Interviewer: This site on the probable glycine cleavage system H protein sets valines and a tryptophan among many glutamates. How does a nanobody cover the greasy part while accommodating all that negative charge?

The target is: MGEVPDDLRYTAEHEWVREEGEEVTIGITDFAQNALTEVVWVELPEIGSNVEEMEAFASVESVKSVSEIYAPVAGSVSNINQSLEESPEKINEDPYGSGWICKITVHGGLNPDILLDAASYSALIED

The starting nanobody is: QVQLVESGGGLVQAGGSLRLSCTASGRTDSILIVAWFRQAPGKERDRVSAIFFDSGRTWYHDSVKGRFTISRDNAKNTVYLQMNSLKPEDTAVYYCAAIARSDDEDEKPKWYWGQGTQVTVSS

Backbone model:
């Protein structure tokens, strides 16, 4: 079980969401980065692209496996963490901080049916 | 632990072609990915293309798709970047980089970088 900050929202696919006005910041959880092990490659989305809710739009590859990253909201990509191209290990080292992946300008609000609070997400990964 | 040497850069007219080579030495069996990066004057270094050693999968930046082809010759420990239909915007120092598996100690996989080779595309 990994760290689960109580001020974020989460998907069942192990993305975290930080809401800041009309924009959200997205990354993968501490649980997800632990399961992946050492991250070596990140495929970032294109700034300006539109994404649908729960569309696969980015990916993270480790020495062990590859995981798709699903968009937790519908919107347009407003920023990317380009430093992950040369420093993908930031995802392992600081998944909720410097390991952020992208920001999305939200086009219709957040869907409470797919976004979990920290307690619900913690229960999901508890086994 | 991995050393990389680029070659094949030079001056070419727009529309022309060049083939870059990246020859690896040292612990080459630990290499996971070889990628080409480029840095144009006054700009940050950007990813251009990559080849994944375990699967053979390739990746291309959208600006080079259809014009550049990355390939690998395992017998020579060499990765090639075939650059066709070159544009003045492709002018940059091109770097070969490899990420390699550590030996399972406390070390993380890390990028090893070549010295770079200049590509200049004149109009």
């Amino acid at each position: 079980m990994g760290e689960v900050p109580d001020d974020l929202r989460y998907t069942a696919e192990h993305e975290w969401v930080r809401e800041e006005g009309e924009e959200v910041t997205i990354g993968i959880t501490d649980f997800a980065q632990n399961a992946l092990t050492e991250v070596v490659w990140v495929e970032l989305p294109e700034i300006g692209s539109n994404v649908e809710e729960m569309e696969a739009f980015a990916s993270v590859e480790s020495v062990k496996s590859v995981s798709e990253i699903y968009a937790p909201v519908a919107g347009s990509v407003s920023n990317i963490n380009q430093s992950l191209e040369e420093s993908p290990e930031k995802i392992n080292e600081d998944p909720y901080g410097s390991g952020w992946i992208c920001k999305i300008t939200v086009h219709g609000g957040l869907n409470p049916d797919i976004l979990l609070d920290a307690a619900s997400y913690s229960a999901l990964i508890e086994d | 632990q991995v050393q990389l040497v680029e070659s094949g850069g030079g001056l070419v007219q727009a529309g022309g072609s060049l083939r870059l080579s990246c020859t690896a030495s040292g612990r080459t069996d630990s290499i996971l990915i070889v990628a080409w990066f480029r840095q144009a004057p006054g700009k940050e270094r950007d990813r251009v293309s990559a080849i994944f050693f375990d699967s053979g999968r390739t990746w291309y930046h959208d600006s080079v798709k259809g014009r550049f082809t990355i390939s690998r010759d395992n017998a020579k420990n060499t990765v090639y970047l075939q650059m066709n239909s070159l544009k003045p915007e492709d002018t940059a120092v091109y770097y070969c980089a490899a990420i390699a598996r550590s030996d399972d100690e406390d070390e993380k996989p890390k990028w090893y970088w070549g010295q770079g080779t200049q590509v200049t595309v004149s109009s």

Designer: Each design explores that by mutating the current lead, initially the starting nanobody. Every structure and binding effect here comes from computation, not measurement. Numbering runs sequentially along each chain, without an antibody scheme.

Interviewer: The binder's I99, in CDR3, packs against V40 on a target strand. Is I99Y a predicted upgrade?

Designer: No, a large downgrade, with no reliable binding pose. Tyrosine's long, rigid ring probably doesn't fit the space beside that valine.

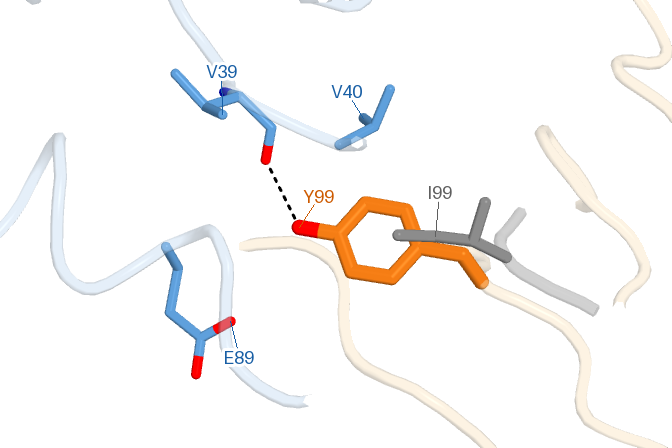
I99Y near target V39, V40 and E89, with the old side chain gray, the new one orange and target residues blue. In every panel, a dashed line is a polar contact in that particular model; some don't hold up in repeat predictions, and the text doesn't count them.

Interviewer: The binder's I33, in CDR1, touches target V40 and W41, while its F52, in CDR2, touches target W41 and E61. Does I33E with F52A leave predicted binding intact?

Designer: No, it badly impairs it, and the complex becomes uncertain. Adding an acid near an acidic surface and removing a ring from W41 could both hurt; their effects can't be separated.

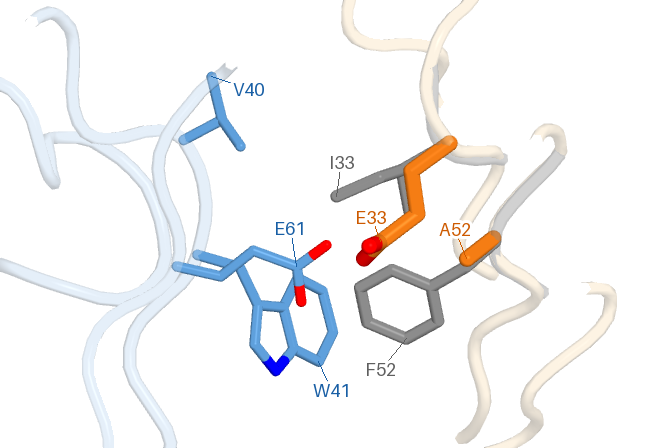
I33E and F52A overlaid on the earlier pose, with target V40, W41 and E61.

Interviewer: I33K changes that same hydrophobic contact, alongside R57K in CDR2, where the arginine forms salt bridges with target E43 and E61. Improvement or regression?

Designer: A large predicted regression, without a dependable pose. Lysine may bury a charge at 33, or fail to replace arginine's broad, hydrogen-bonding tip at 57.

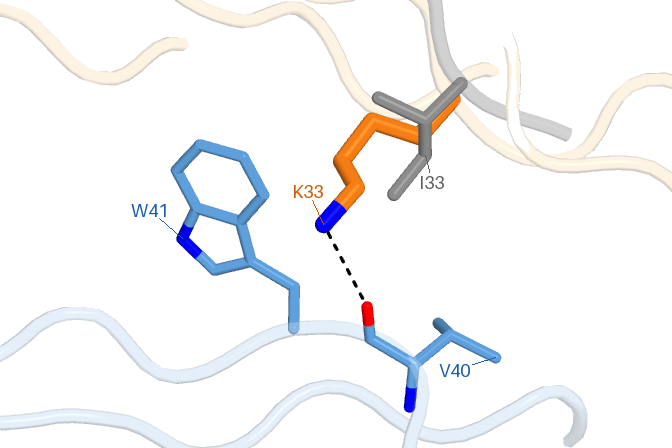
I33K beside target V40 and W41.

Interviewer: F52Y adds a hydroxyl to the binder ring lying against target W41 and E61. Stronger binder, weaker binder or no change?

Designer: Much weaker, as modelled, and no clear pose emerges. The hydroxyl is the only difference, so I suspect a snug spot with no room for it.

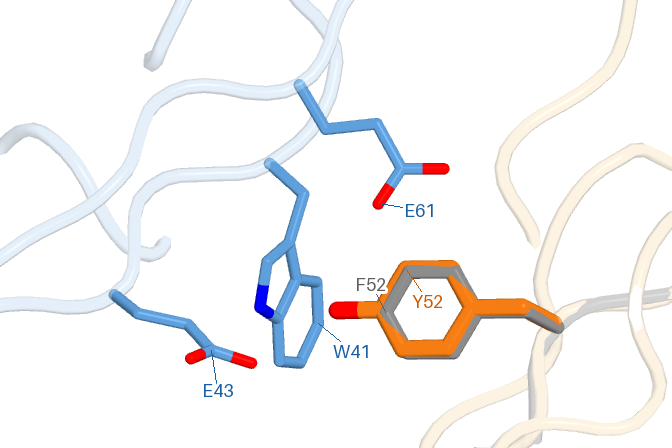
F52Y overlaid on the earlier pose, with target W41, E43 and E61.

Interviewer: The binder's F52 and W59, both in CDR2, each rest on target W41. Is F52L with W59M an upgrade?

Designer: No, a steep predicted downgrade, with no trustworthy placement. Both replacements are hydrophobic, but they may lack the flat faces that suit a tryptophan partner. Either could be responsible.

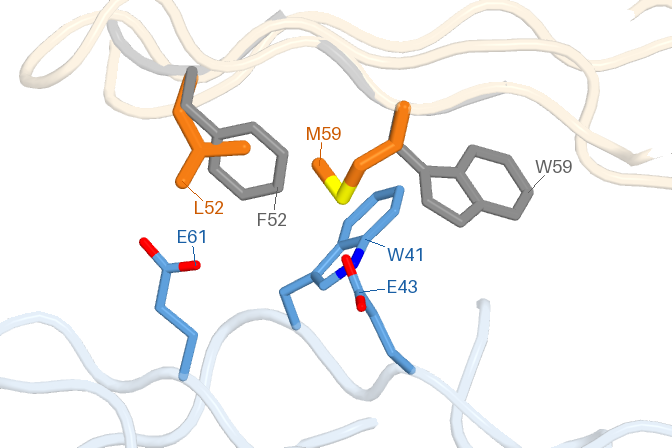
W59M and F52L overlaid on the earlier pose, with target W41, E43 and E61.

Interviewer: R57E reverses the charge paired with target E43 and E61, and W59L replaces a ring on target W41. Does binding survive?

Designer: No, it is predicted to suffer severely, and the pose is unresolved. Glutamate would face other glutamates, while leucine would cover less of W41.

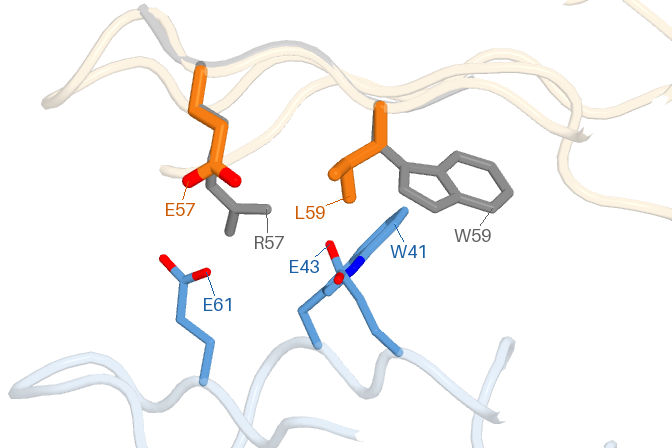
W59L and R57E overlaid on the earlier pose, with target W41, E43 and E61.

Interviewer: Now R57E, at those salt bridges, comes with I33L, which reshapes the contact with target V40 and W41. Improvement or regression against the current lead?

Designer: A major computed regression, with no convincing complex. Charge repulsion is a plausible cause, but this pair can't tell us whether leucine alone would suit position 33.

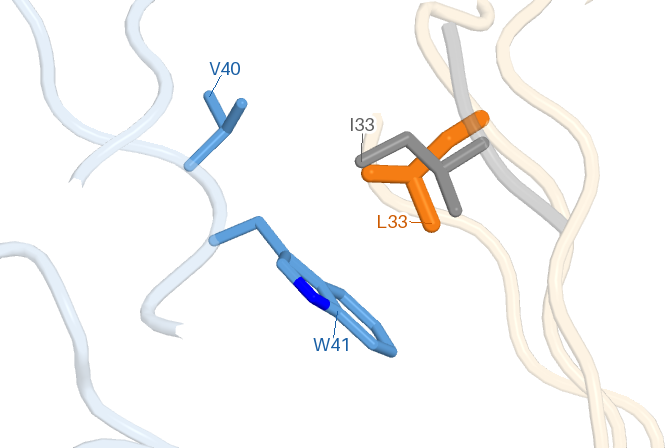
I33L beside target V40 and W41.

Interviewer: Take F52L alone, replacing the ring against target W41 and E61. Stronger, weaker or unchanged?

Designer: Far weaker in the prediction, with no settled pose. This mutation is enough by itself, which suggests that position 52 needs phenylalanine's shape as well as its hydrophobicity.

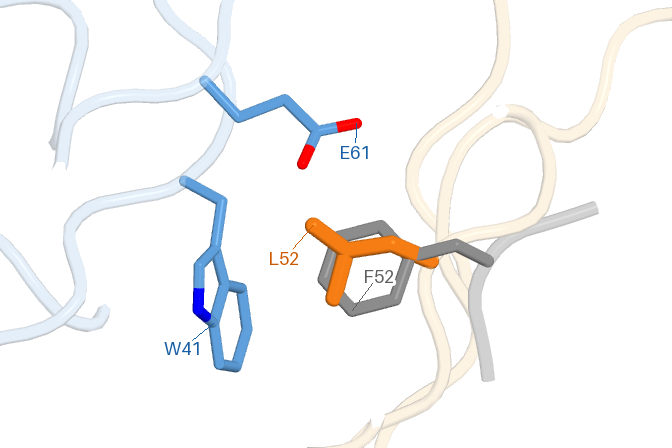
F52L beside target W41 and E61.

Interviewer: Combine F52L, at that W41 contact, with R57H, where arginine pairs with target E43 and E61. Is that an upgrade?

Designer: No, a large predicted downgrade, again lacking a credible pose. Histidine is shorter and mostly neutral, but F52L already does such damage that we learn little about R57H.

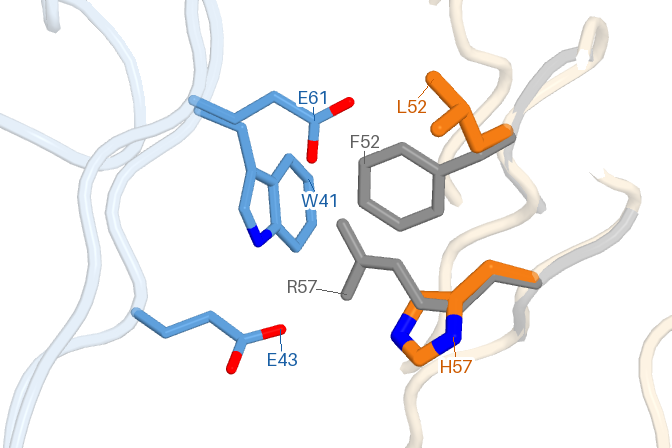
F52L and R57H overlaid on the earlier pose, with target W41, E43 and E61.

Interviewer: F52H and W59L alter both of those binder rings on target W41. Is binding preserved?

Designer: No, modelled binding falls sharply, and the placement is uncertain. A smaller, polar ring plus a leucine probably covers W41 poorly, though I can't divide the blame.

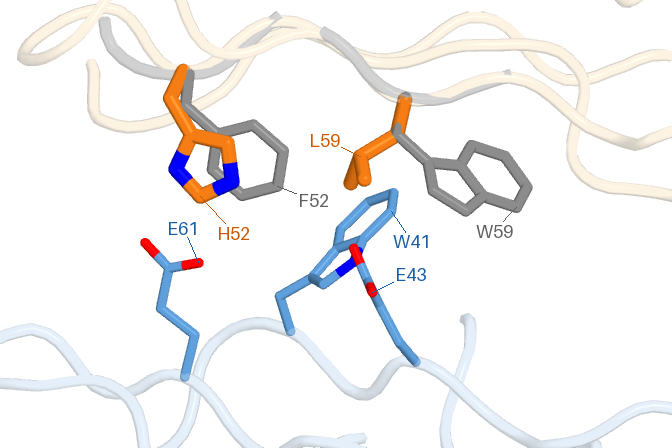
W59L and F52H overlaid on the earlier pose, with target W41, E43 and E61.

Interviewer: W59H alone puts histidine where the binder's tryptophan meets target W41. Improvement or regression?

Designer: Neither; it is predicted to perform on par, so the starting nanobody remains the current lead. H59 still packs against W41 and hydrogen-bonds to target E43. That bond may compensate for the smaller ring.

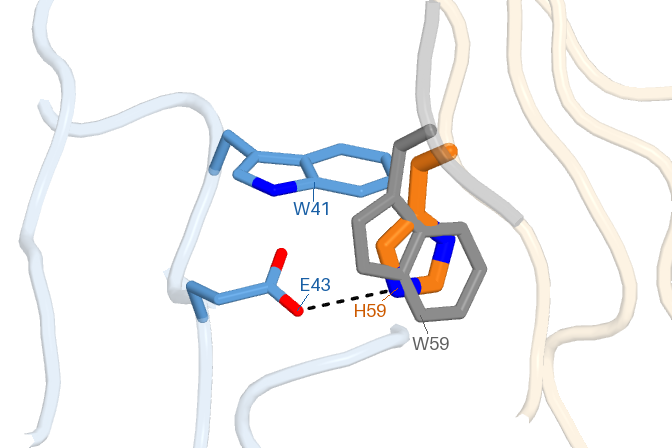
W59H beside target W41 and E43.

Interviewer: The binder's W111, in CDR3, touches target W41 and the helix residue E86. Is W111F stronger, weaker or unchanged?

Designer: Stronger, by prediction, and it becomes the current lead. F111 keeps E86 and trades W41 for target P88, while the binder's R47 loses its salt bridge to target E85. The smaller ring may sit better against the helix, since proline is a good partner for an aromatic face.

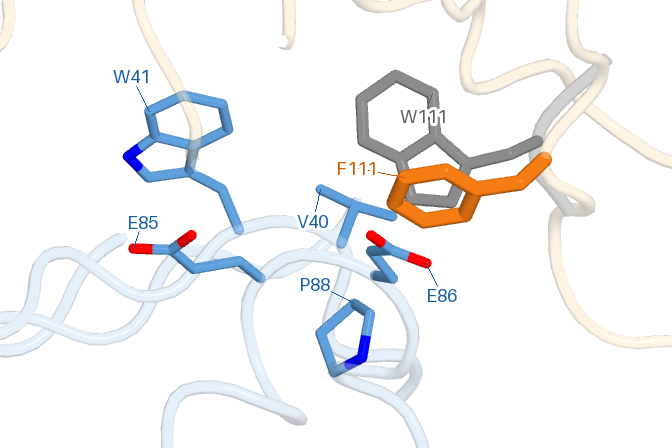
W111F with target V40, W41, E85, E86 and P88.

Interviewer: In the current lead's CDR3, I99 touches target V40, and K108 touches target E38 and forms a salt bridge with target E93. Is I99L with K108R an upgrade?

Designer: Yes, a predicted upgrade, and both mutations join W111F in the current lead. L99 stays on V40, while R108 now lies against target E89 and N92. The binder's R101 gains a salt bridge to E38, although its F52 loses contact with target E61 and its P109 with V40. The loop may be settling into a better fit, but neither mutation can claim the credit alone.

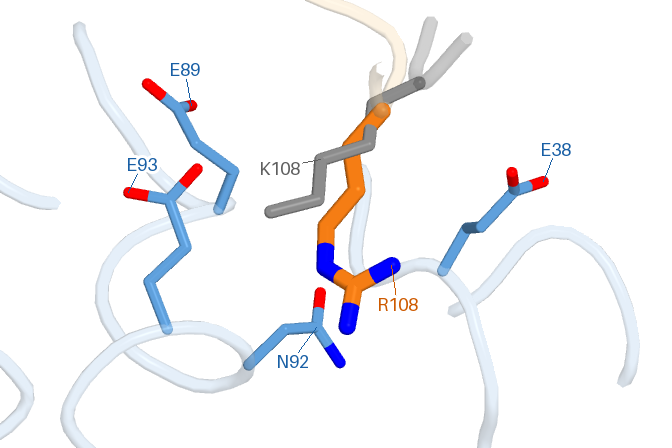
K108R with target E38, E89, N92 and E93.

Interviewer: The binder's E107, also in CDR3, only grazes target E38. Does E107M leave binding intact?

Designer: Yes, predicted binding is essentially untouched, and the mutation isn't kept. M107 hardly reaches E38 either, so this position is probably too peripheral for its charge to matter much.

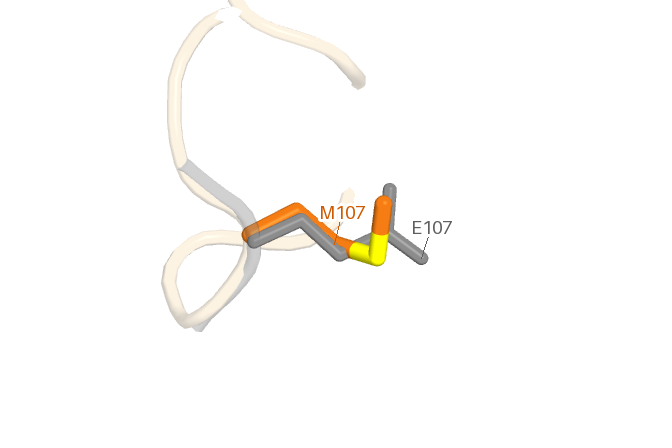
E107M, with no target residue close enough to be drawn.

Interviewer: The binder's F111 rests on target E86 and P88. Is F111L an improvement or a regression?

Designer: A predicted regression, so F111 stays. L111 holds E86 but loses P88, and the binder's R101 loses its salt bridge to target E38. The binder's R47 gains a backbone hydrogen bond with target E85, and its R108 a hydrogen bond to target N92, apparently without making up the difference. Like tryptophan, leucine misses the proline, which supports the idea that this contact matters.

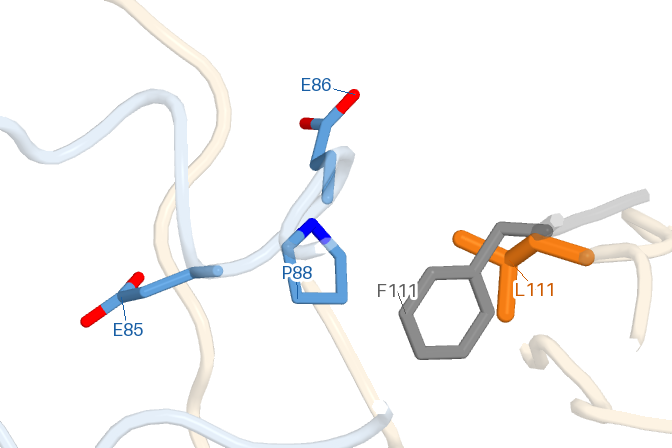
F111L with target E85, E86 and P88.

Interviewer: Which design is best overall?

Designer: The one carrying I99L, K108R and W111F. It is predicted to bind far better than the start, with a confidently modelled interface.

Its sequence is: QVQLVESGGGLVQAGGSLRLSCTASGRTDSILIVAWFRQAPGKERDRVSAIFFDSGRTWYHDSVKGRFTISRDNAKNTVYLQMNSLKPEDTAVYYCAALARSDDEDERPKFYWGQGTQVTVSS

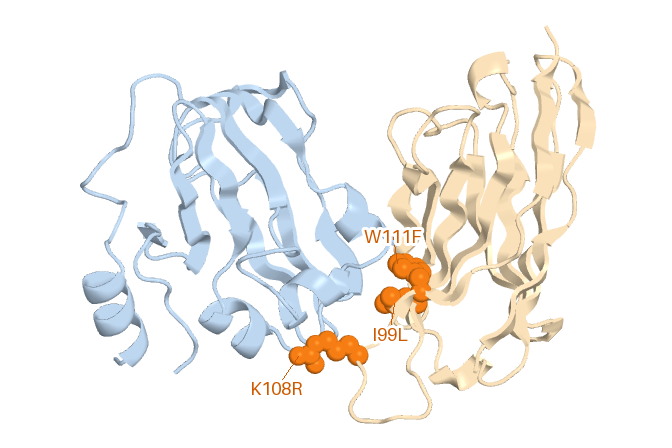
The final complex, with the target pale blue, the binder pale orange and side chains that differ from the start as orange spheres.

Interviewer: So what does this target want from a binder?

Designer: The predictions favor hydrophobic cover for target V40 and W41, supplied by the binder's I33, A50, F52, W59 and L99. Phenylalanine looks necessary at 52, while 59 also accepts histidine. At 111, phenylalanine beats both tryptophan and leucine, probably by reaching target P88.

Around that core, they favor arginines facing the acids. In the final model, the binder's R57 pairs with target E61 and R101 with E38, while R108 lies against E89 and N92. The binder's framework contributes too, with R45 paired to target E86 and R47 once more to E85, though neither is mutated here.

The predictions argue against tyrosine at 99 and tyrosine or leucine at 52. Charges at 33, an acid at 57 and nonaromatic residues at 59 also look risky, although those appear only in combination with other mutations.